Client: How does a nanobody grip a helical surface where greasy side chains lie among arginines, lysines and acids? My target is kinesin light chain from Pleosporales, possibly just one domain of it.

The target sequence: MLLEVLKKRKQILGEEHPDTISAMNNLANTLGDQGKLDESIAMLKNAYRKITVLLGNYHPHLKVVCANLTRRLLRRFAELFSQTPQDGEEELYQYTLSDFKQIFSSQHTSTILFTKLIADINAKTGLIK

The starting nanobody: QVQLQESGGGLVQAGGSLRLSCAASGTISNILYSGWYRQAPGKQREWVAGIFINDFLVYADFVKGRFTISRDNAKNTVFLQMNSLKPEDTAVYYCNRVIKGRYGLYIPWGKGTQVTVSS

Predicted starting complex, target first:
Amino acid sequence: MLLEVLKKRKQILGEEHPDTISAMNNLANTLGDQGKLDESIAMLKNAYRKITVLLGNYHPHLKVVCANLTRRLLRRFAELFSQTPQDGEEELYQYTLSDFKQIFSSQHTSTILFTKLIADINAKTGLIK
Amino acid sequence: QVQLQESGGGLVQAGGSLRLSCAASGTISNILYSGWYRQAPGKQREWVAGIFINDFLVYADFVKGRFTISRDNAKNTVFLQMNSLKPEDTAVYYCNRVIKGRYGLYIPWGKGTQVTVSS
């Protein structure tokens, strides 16, 4: 359904058209609602890259895609963190931080937000030791 | 050993509101994260919302502003305020916590509370 809409928009309008990018964001939202979180994140990464590279930093969709992508990365982190009881948390921190850095860079506000979350968790964990 | 008890579930009409509570028994320190989950019959358990030790809040996409997670540290209680409820929100709601214990992370779960939303 939504995947078929995206395919038709790619064929008719091209991959760089704003309506095609909007369809990618809408499909990613549906995938997230269905619990297909990795697929949702992959589609949002692609949309973010297309906006920043092909359409520019002031394109109206950039803020929406950035916010949706940041939320989905944080949602995936929260779900995995609640399932990672021993010795796995550092790998999870690095995996998620790597995603933020690759997508947004180290200086982006979303990457700084996640870095601060890790620091706060580690500070409390260190006090328990 | 920490035990979690959910409460506040029940039957409500679509559009209505419920407030779920997750109370912890026993002495608890250094709760790193508290989460709410739900499971409808025949479906996998799905994450709803979480609150980290630094009060950072994260919500599932289907929440769309309808639910708010909060906590009262003095009472060792976490809440889920659910507004604008829909029939598809019908499920057993569970809470958990991620606690730093002596031997690593400890993740207790509650036994759940039923939420039923009639059309």

Consultant: It has to cover the nonpolar parts without stranding the charges. Every structure and binding effect here is computed, not measured. Numbering is sequential along each chain, with no antibody scheme.

In the starting model, the binder's L32, Y33, F52 and V98 surround target F81. Framework W47 lies against target R75, A78 and E79, and binder D61 forms salt bridges with target R72 and R75. This design is our baseline until a mutant beats it.

Client: What does V98I do in CDR3?

Consultant: It is expected to hurt. The valine rests against target F81 and S82, and with isoleucine there is no reliable docking arrangement. The space may be too tight for an extra carbon.

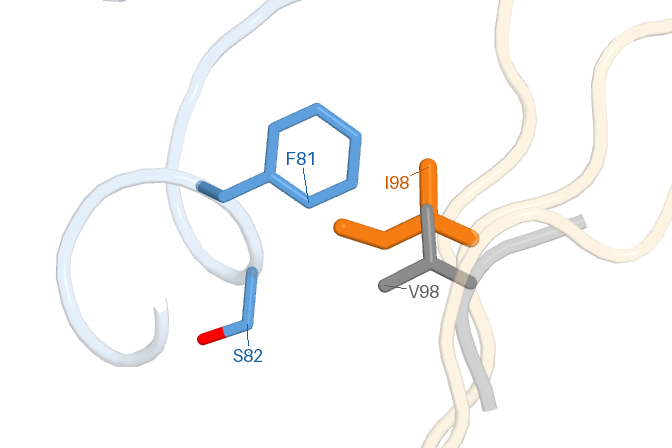
V98I beside target F81 and S82, with the old side chain gray, the new one orange and target residues blue. Dashes in these pictures mark polar contacts in a single prediction; some don't hold up in repeat predictions, and the text doesn't count them.

Client: And F52V+Y59D+I107S?

Consultant: That combination is expected to hurt, leaving the placement uncertain. Binder F52 covers target F77, A78, F81 and L117, I107 meets S82 and Q83, and Y59 only grazes R71. Losing the aromatic ring is a plausible cause, but the substitutions cannot be separated.

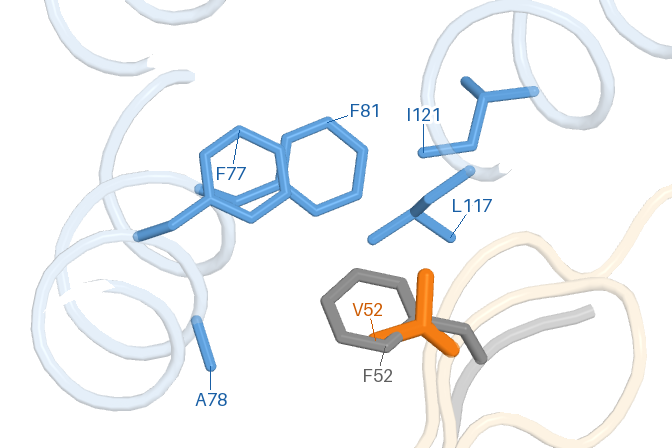
F52V overlaid on the baseline pose, with target F77, A78, F81, L117 and I121.

Client: What about Y103D in CDR3?

Consultant: No real change is expected. The tyrosine only brushes target Q86, and aspartate brushes Q86 and D87. So peripheral a position probably has little to gain or lose.

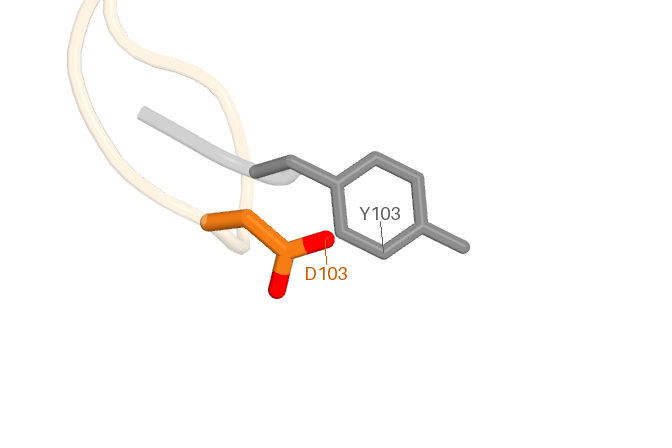
Y103D, with no target residue near enough to draw.

Client: How does I107L fare?

Consultant: It is expected to hurt. Isoleucine lies against target S82 and Q83, while the leucine mutant has no dependable pose. The two are isomers, so branching may matter here.

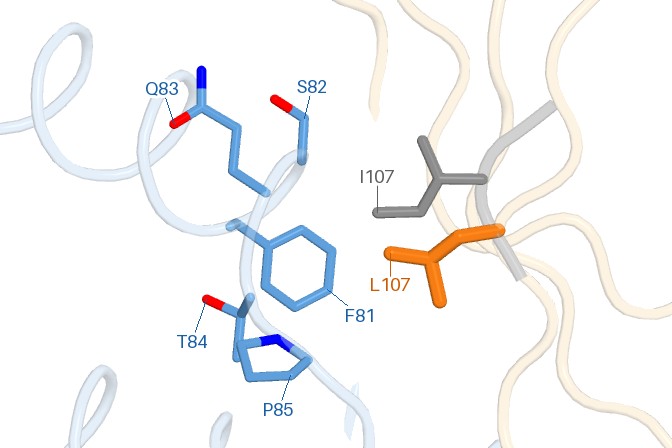
I107L near target F81, S82, Q83 and T84.

Client: And N30H in CDR1?

Consultant: This one is expected to help, and it becomes the baseline. Asparagine skims target K124, and histidine skims I128 instead, which explains little. The gain may lie elsewhere, as binder V58 now meets target A78 and binder D61 meets G32.

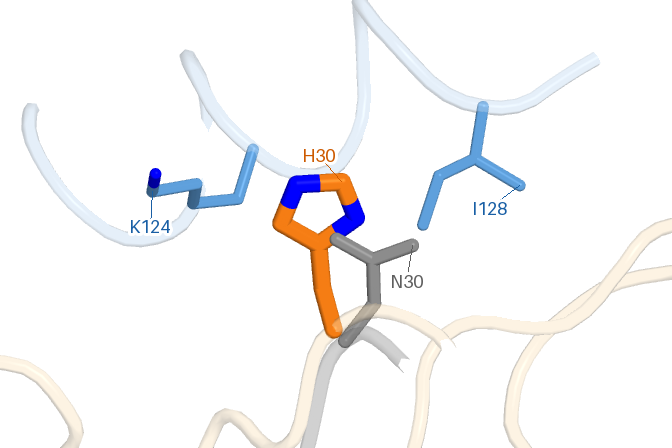
N30H with target K124 and I128.

Client: What comes of L32I+R102P+L105N?

Consultant: Together they are expected to help, so all three carry forward. In the N30H model, binder L32 hardly reaches target I121 and T125, whereas isoleucine nestles against F81, T125 and L127. N105 hydrogen-bonds to target E89, an acid that leucine merely leaned on. P102 gives up arginine's faint touch on I128, and binder I107 gains contact with Q83. Both fuller packing and a polar partner for the acid could contribute.

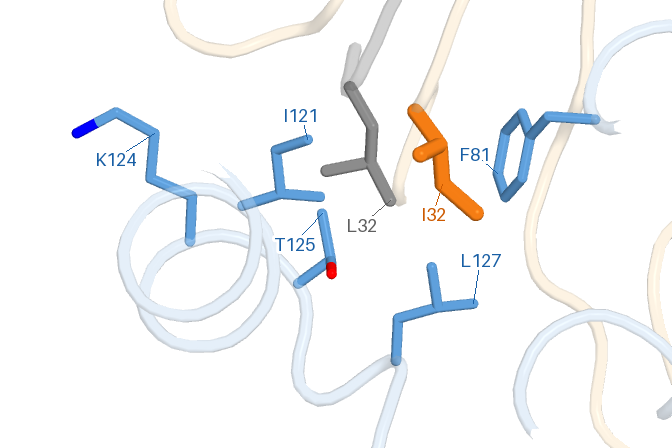
L32I among target F81, I121, T125 and L127.

Client: What about Y33P in CDR1?

Consultant: It is expected to hurt badly. The tyrosine sits against target F81 and S82, and with proline no convincing complex forms. Proline removes the aromatic surface and constrains the backbone, and either could be responsible.

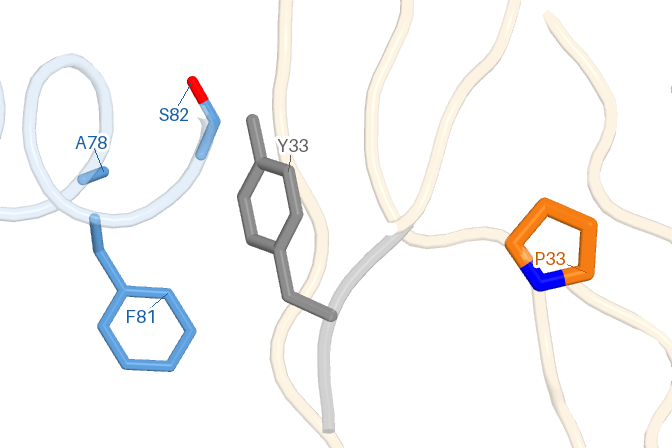
Y33P overlaid on the baseline pose, with target A78, F81 and S82.

Client: And V58M in CDR2?

Consultant: Methionine is expected to help, and it joins the baseline. It keeps valine's contacts with target R75 and A78 and also reaches L74, probably because a longer, flexible chain can follow the helix surface. Hydrogen bonds appear elsewhere: binder Y33 to the backbone of target A78, N96 to S82, and N105 to the backbone of Q86. Binder I107 loses its contact with Q83.

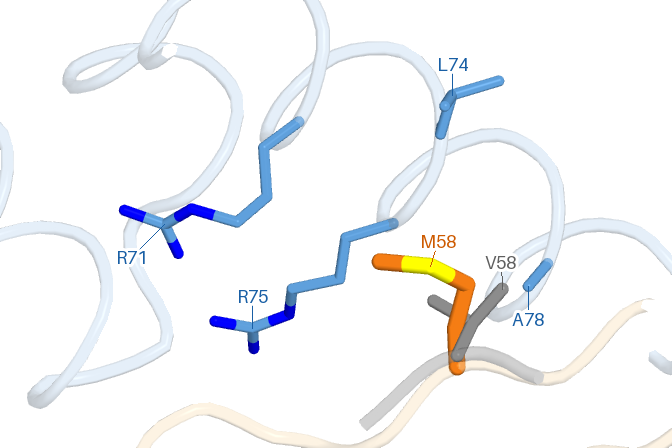
V58M with target R71, L74, R75 and A78.

Client: How does I53D+V98Y+I107Y do?

Consultant: It is expected to hurt severely, and the pose becomes unreliable. Binder I53 lies on target I121, K124 and I128, a largely greasy patch that seems ill suited to aspartate. Tyrosine may crowd F81 and S82 at position 98, as isoleucine may have done. I107 by now only grazes S82 and T84. The blame cannot be divided.

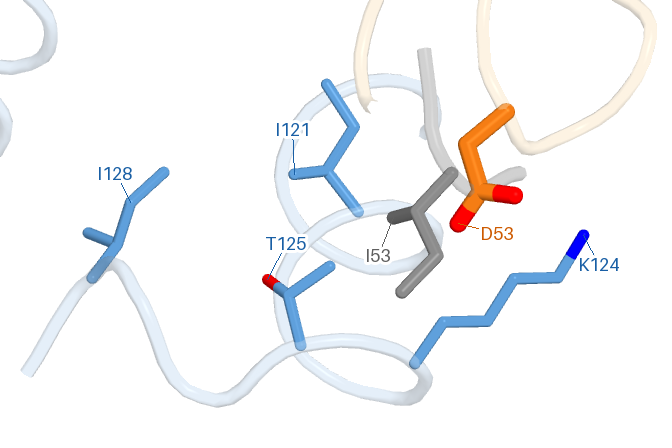
I53D with target I121, K124, T125 and I128.

Client: What about D55G in CDR2?

Consultant: The expected effect is neutral, so the baseline stays. Neither residue holds a lasting contact with the target. Binder N54 gains contact with target I121, while N96 loses its bond to S82 and N105 lets go of Q86, with no evident net cost.

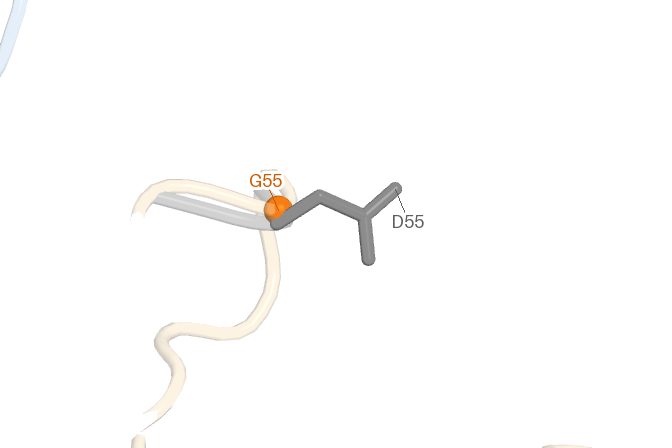
D55G, with no target residue within drawing range.

Client: And I32F+I53N+N96E?

Consultant: That mutant is expected to hurt a great deal. Binder position 32 moves from target F81 and T125 to F77, A78, F81 and I121. N53 trades isoleucine's packing for a hydrogen bond to D120, and E96 loses the bond to S82. The nanobody shifts: W47 gains target D33, but H30 leaves I128, and Y33 loses both F81 and the A78 backbone. The new contacts apparently cannot replace the old.

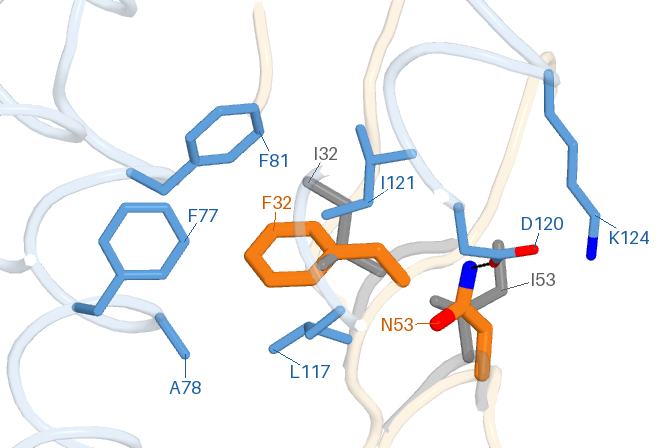
I32F and I53N with target F77, F81, D120 and I121, the baseline binder overlaid on the new pose.

Client: What does F52V+Y59K+N105Q give?

Consultant: It is expected to hurt greatly, with no trustworthy placement. Valine cannot span target F77, A78, F81 and I121 as the ring does. Glutamine keeps an amide, but may overshoot the bonds N105 makes to Q86 and E89. Lysine brings positive charge near target R75, which Y59 just skims. Any of these might contribute.

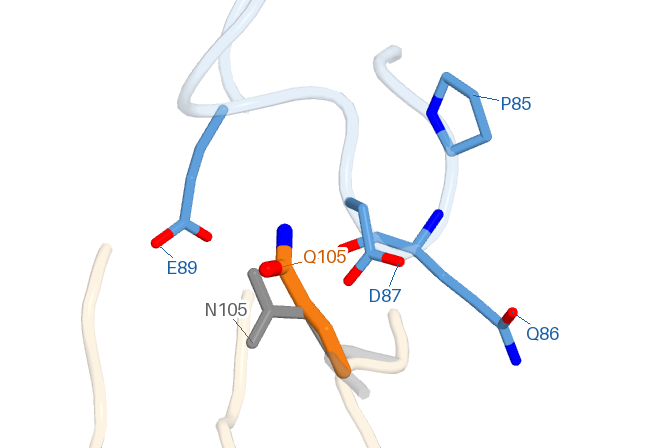
N105Q overlaid on the baseline pose, with target P85, Q86, D87 and E89.

Client: And Y33R+N54D+Y59E?

Consultant: These are expected to hurt heavily, and the docking is again doubtful. Arginine replaces the ring that fits against target A78, F81 and S82. Binder N54 hydrogen-bonds to target D120, so aspartate there would set acid against acid. Y59 has only its faint contact with R75 to lose, making the other two likelier suspects.

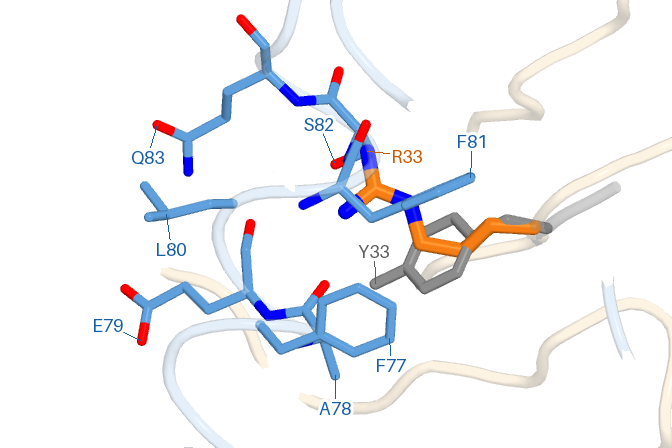
Y33R overlaid on the baseline pose, with target A78, F81 and S82.

Client: What about I32L+F52M+I53W?

Consultant: The set is expected to hurt sharply, and no clear pose emerges. In the baseline these positions cover the target's F77, A78, F81, I121, T125 and I128. All the replacements are hydrophobic, which suggests that shape matters too: methionine lacks a flat ring, and tryptophan is far bulkier than isoleucine.

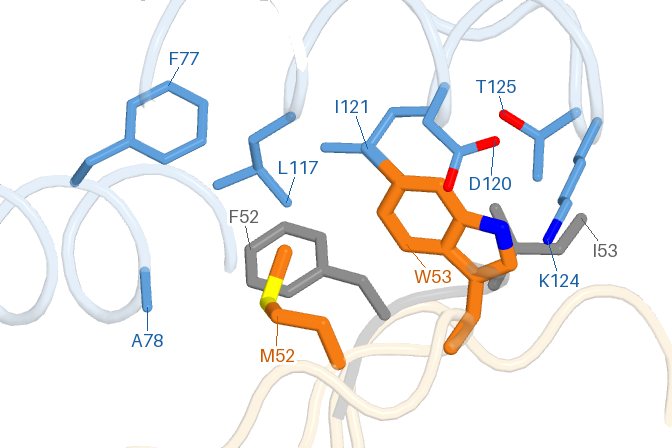
I53W and F52M with target F77, A78, I121 and K124.

Client: How does I32L+N54Q+Y59L fare?

Consultant: It is expected to hurt markedly. Binder L32 keeps target F81 but loses T125, Q54 touches D120 without the hydrogen bond, and L59 grazes R71 rather than R75. The pose moves, bringing binder F52 onto target L117 and F56 onto L113. Y33 again loses F81 and its bond to A78, and W47 leaves A78, so the core seems to loosen.

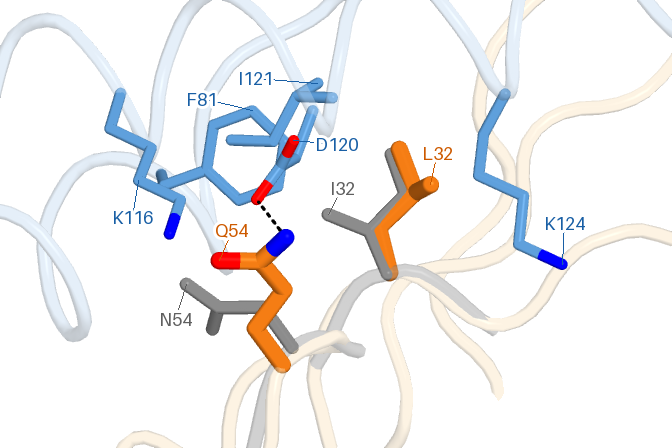
I32L and N54Q with target F81, D120, I121 and K124, the baseline binder overlaid on the new pose.

Client: And H30R+Y59W+Y103F?

Consultant: They are expected to make little difference, and the baseline stands. Arginine lies on target T125 and I128, where histidine lay on I128 and K129. The backbone of W59 hydrogen-bonds to target R71, and F103 drops a faint contact with Q86. These edge positions appear tolerant, though opposing effects could cancel.

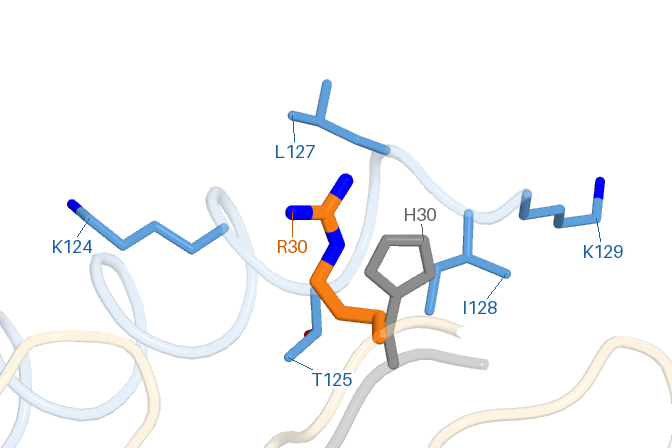
H30R with target T125, I128 and K129.

Client: What does N54R do in CDR2?

Consultant: It is expected to hurt substantially. Asparagine hydrogen-bonds to target D120 and rests against K124, while arginine yields no credible pose. It could in principle pair with the acid, but may be too long, or repelled by the lysine. With the aspartate and glutamine mutants, this suggests a preference for a short, neutral amide.

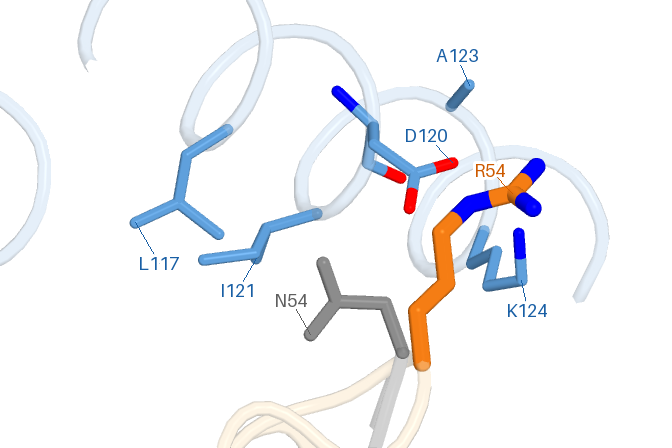
N54R overlaid on the baseline pose, with target D120, I121 and K124.

Client: And I53L+F56Q+N96F?

Consultant: That trio is expected to hurt considerably. Binder L53 keeps target I121 and K124, adding a backbone hydrogen bond to the latter, but loses I128. Q56 meets L113 in place of the ring's L74 and L117, and F96 loses the bond to S82. The nanobody shifts, and although binder Y37 gains a bond to E79 and F52 gains L74 and L117, H30 leaves I128 and Y33 loses F81 and its A78 bond. That recurring loss suggests Y33 is an anchor.

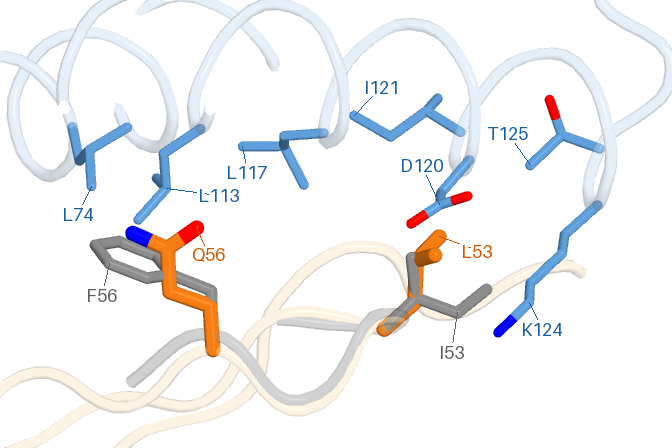
I53L and F56Q with target L74, L113, I121 and K124, the baseline binder overlaid on the new pose.

Client: Which design comes out best overall?

Consultant: The one carrying N30H+L32I+V58M+R102P+L105N. It is predicted to be far better than the start, with a confidently modelled interface.

Its sequence: QVQLQESGGGLVQAGGSLRLSCAASGTISHIIYSGWYRQAPGKQREWVAGIFINDFLMYADFVKGRFTISRDNAKNTVFLQMNSLKPEDTAVYYCNRVIKGPYGNYIPWGKGTQVTVSS

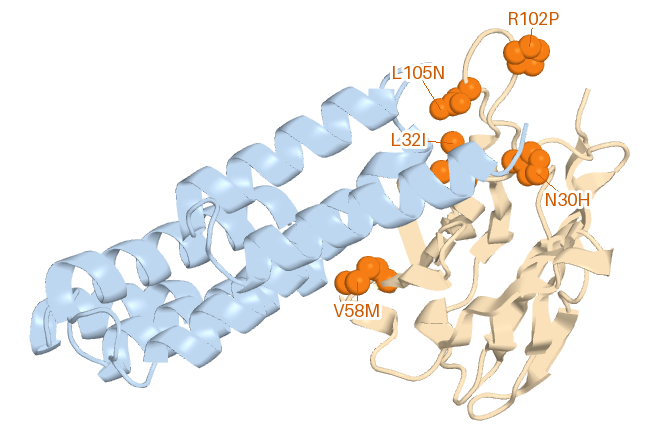
The final complex, with the target pale blue, the binder pale orange and side chains that differ from the start as orange spheres.

Client: So what does this target want from a binder?

Consultant: The predictions favor a closely fitted nonpolar core around target F77, A78 and F81: aromatic binder residues Y33 and F52, with compact I32 and V98. Binder W47, F56 and the flexible M58 extend that cover toward target L74 and R75, while I53 covers I121 and I128.

Around it, they favor short polar partners: binder N54 for target D120, N105 for Q86 and E89, and N96 alongside Y37 for S82. In the final model, binder D61 pairs with target R71, R72 and R75, K64 with D33, and K100 with E89, though none of these binder residues is varied. Binder positions 55 and 103 look forgiving.

The predictions argue against proline at binder position 33, arginine at 54, extra bulk at 98 and leucine at 107. On the weaker evidence of combined substitutions, they also discourage giving up the rings at 52 and 56 or putting polar side chains at 53.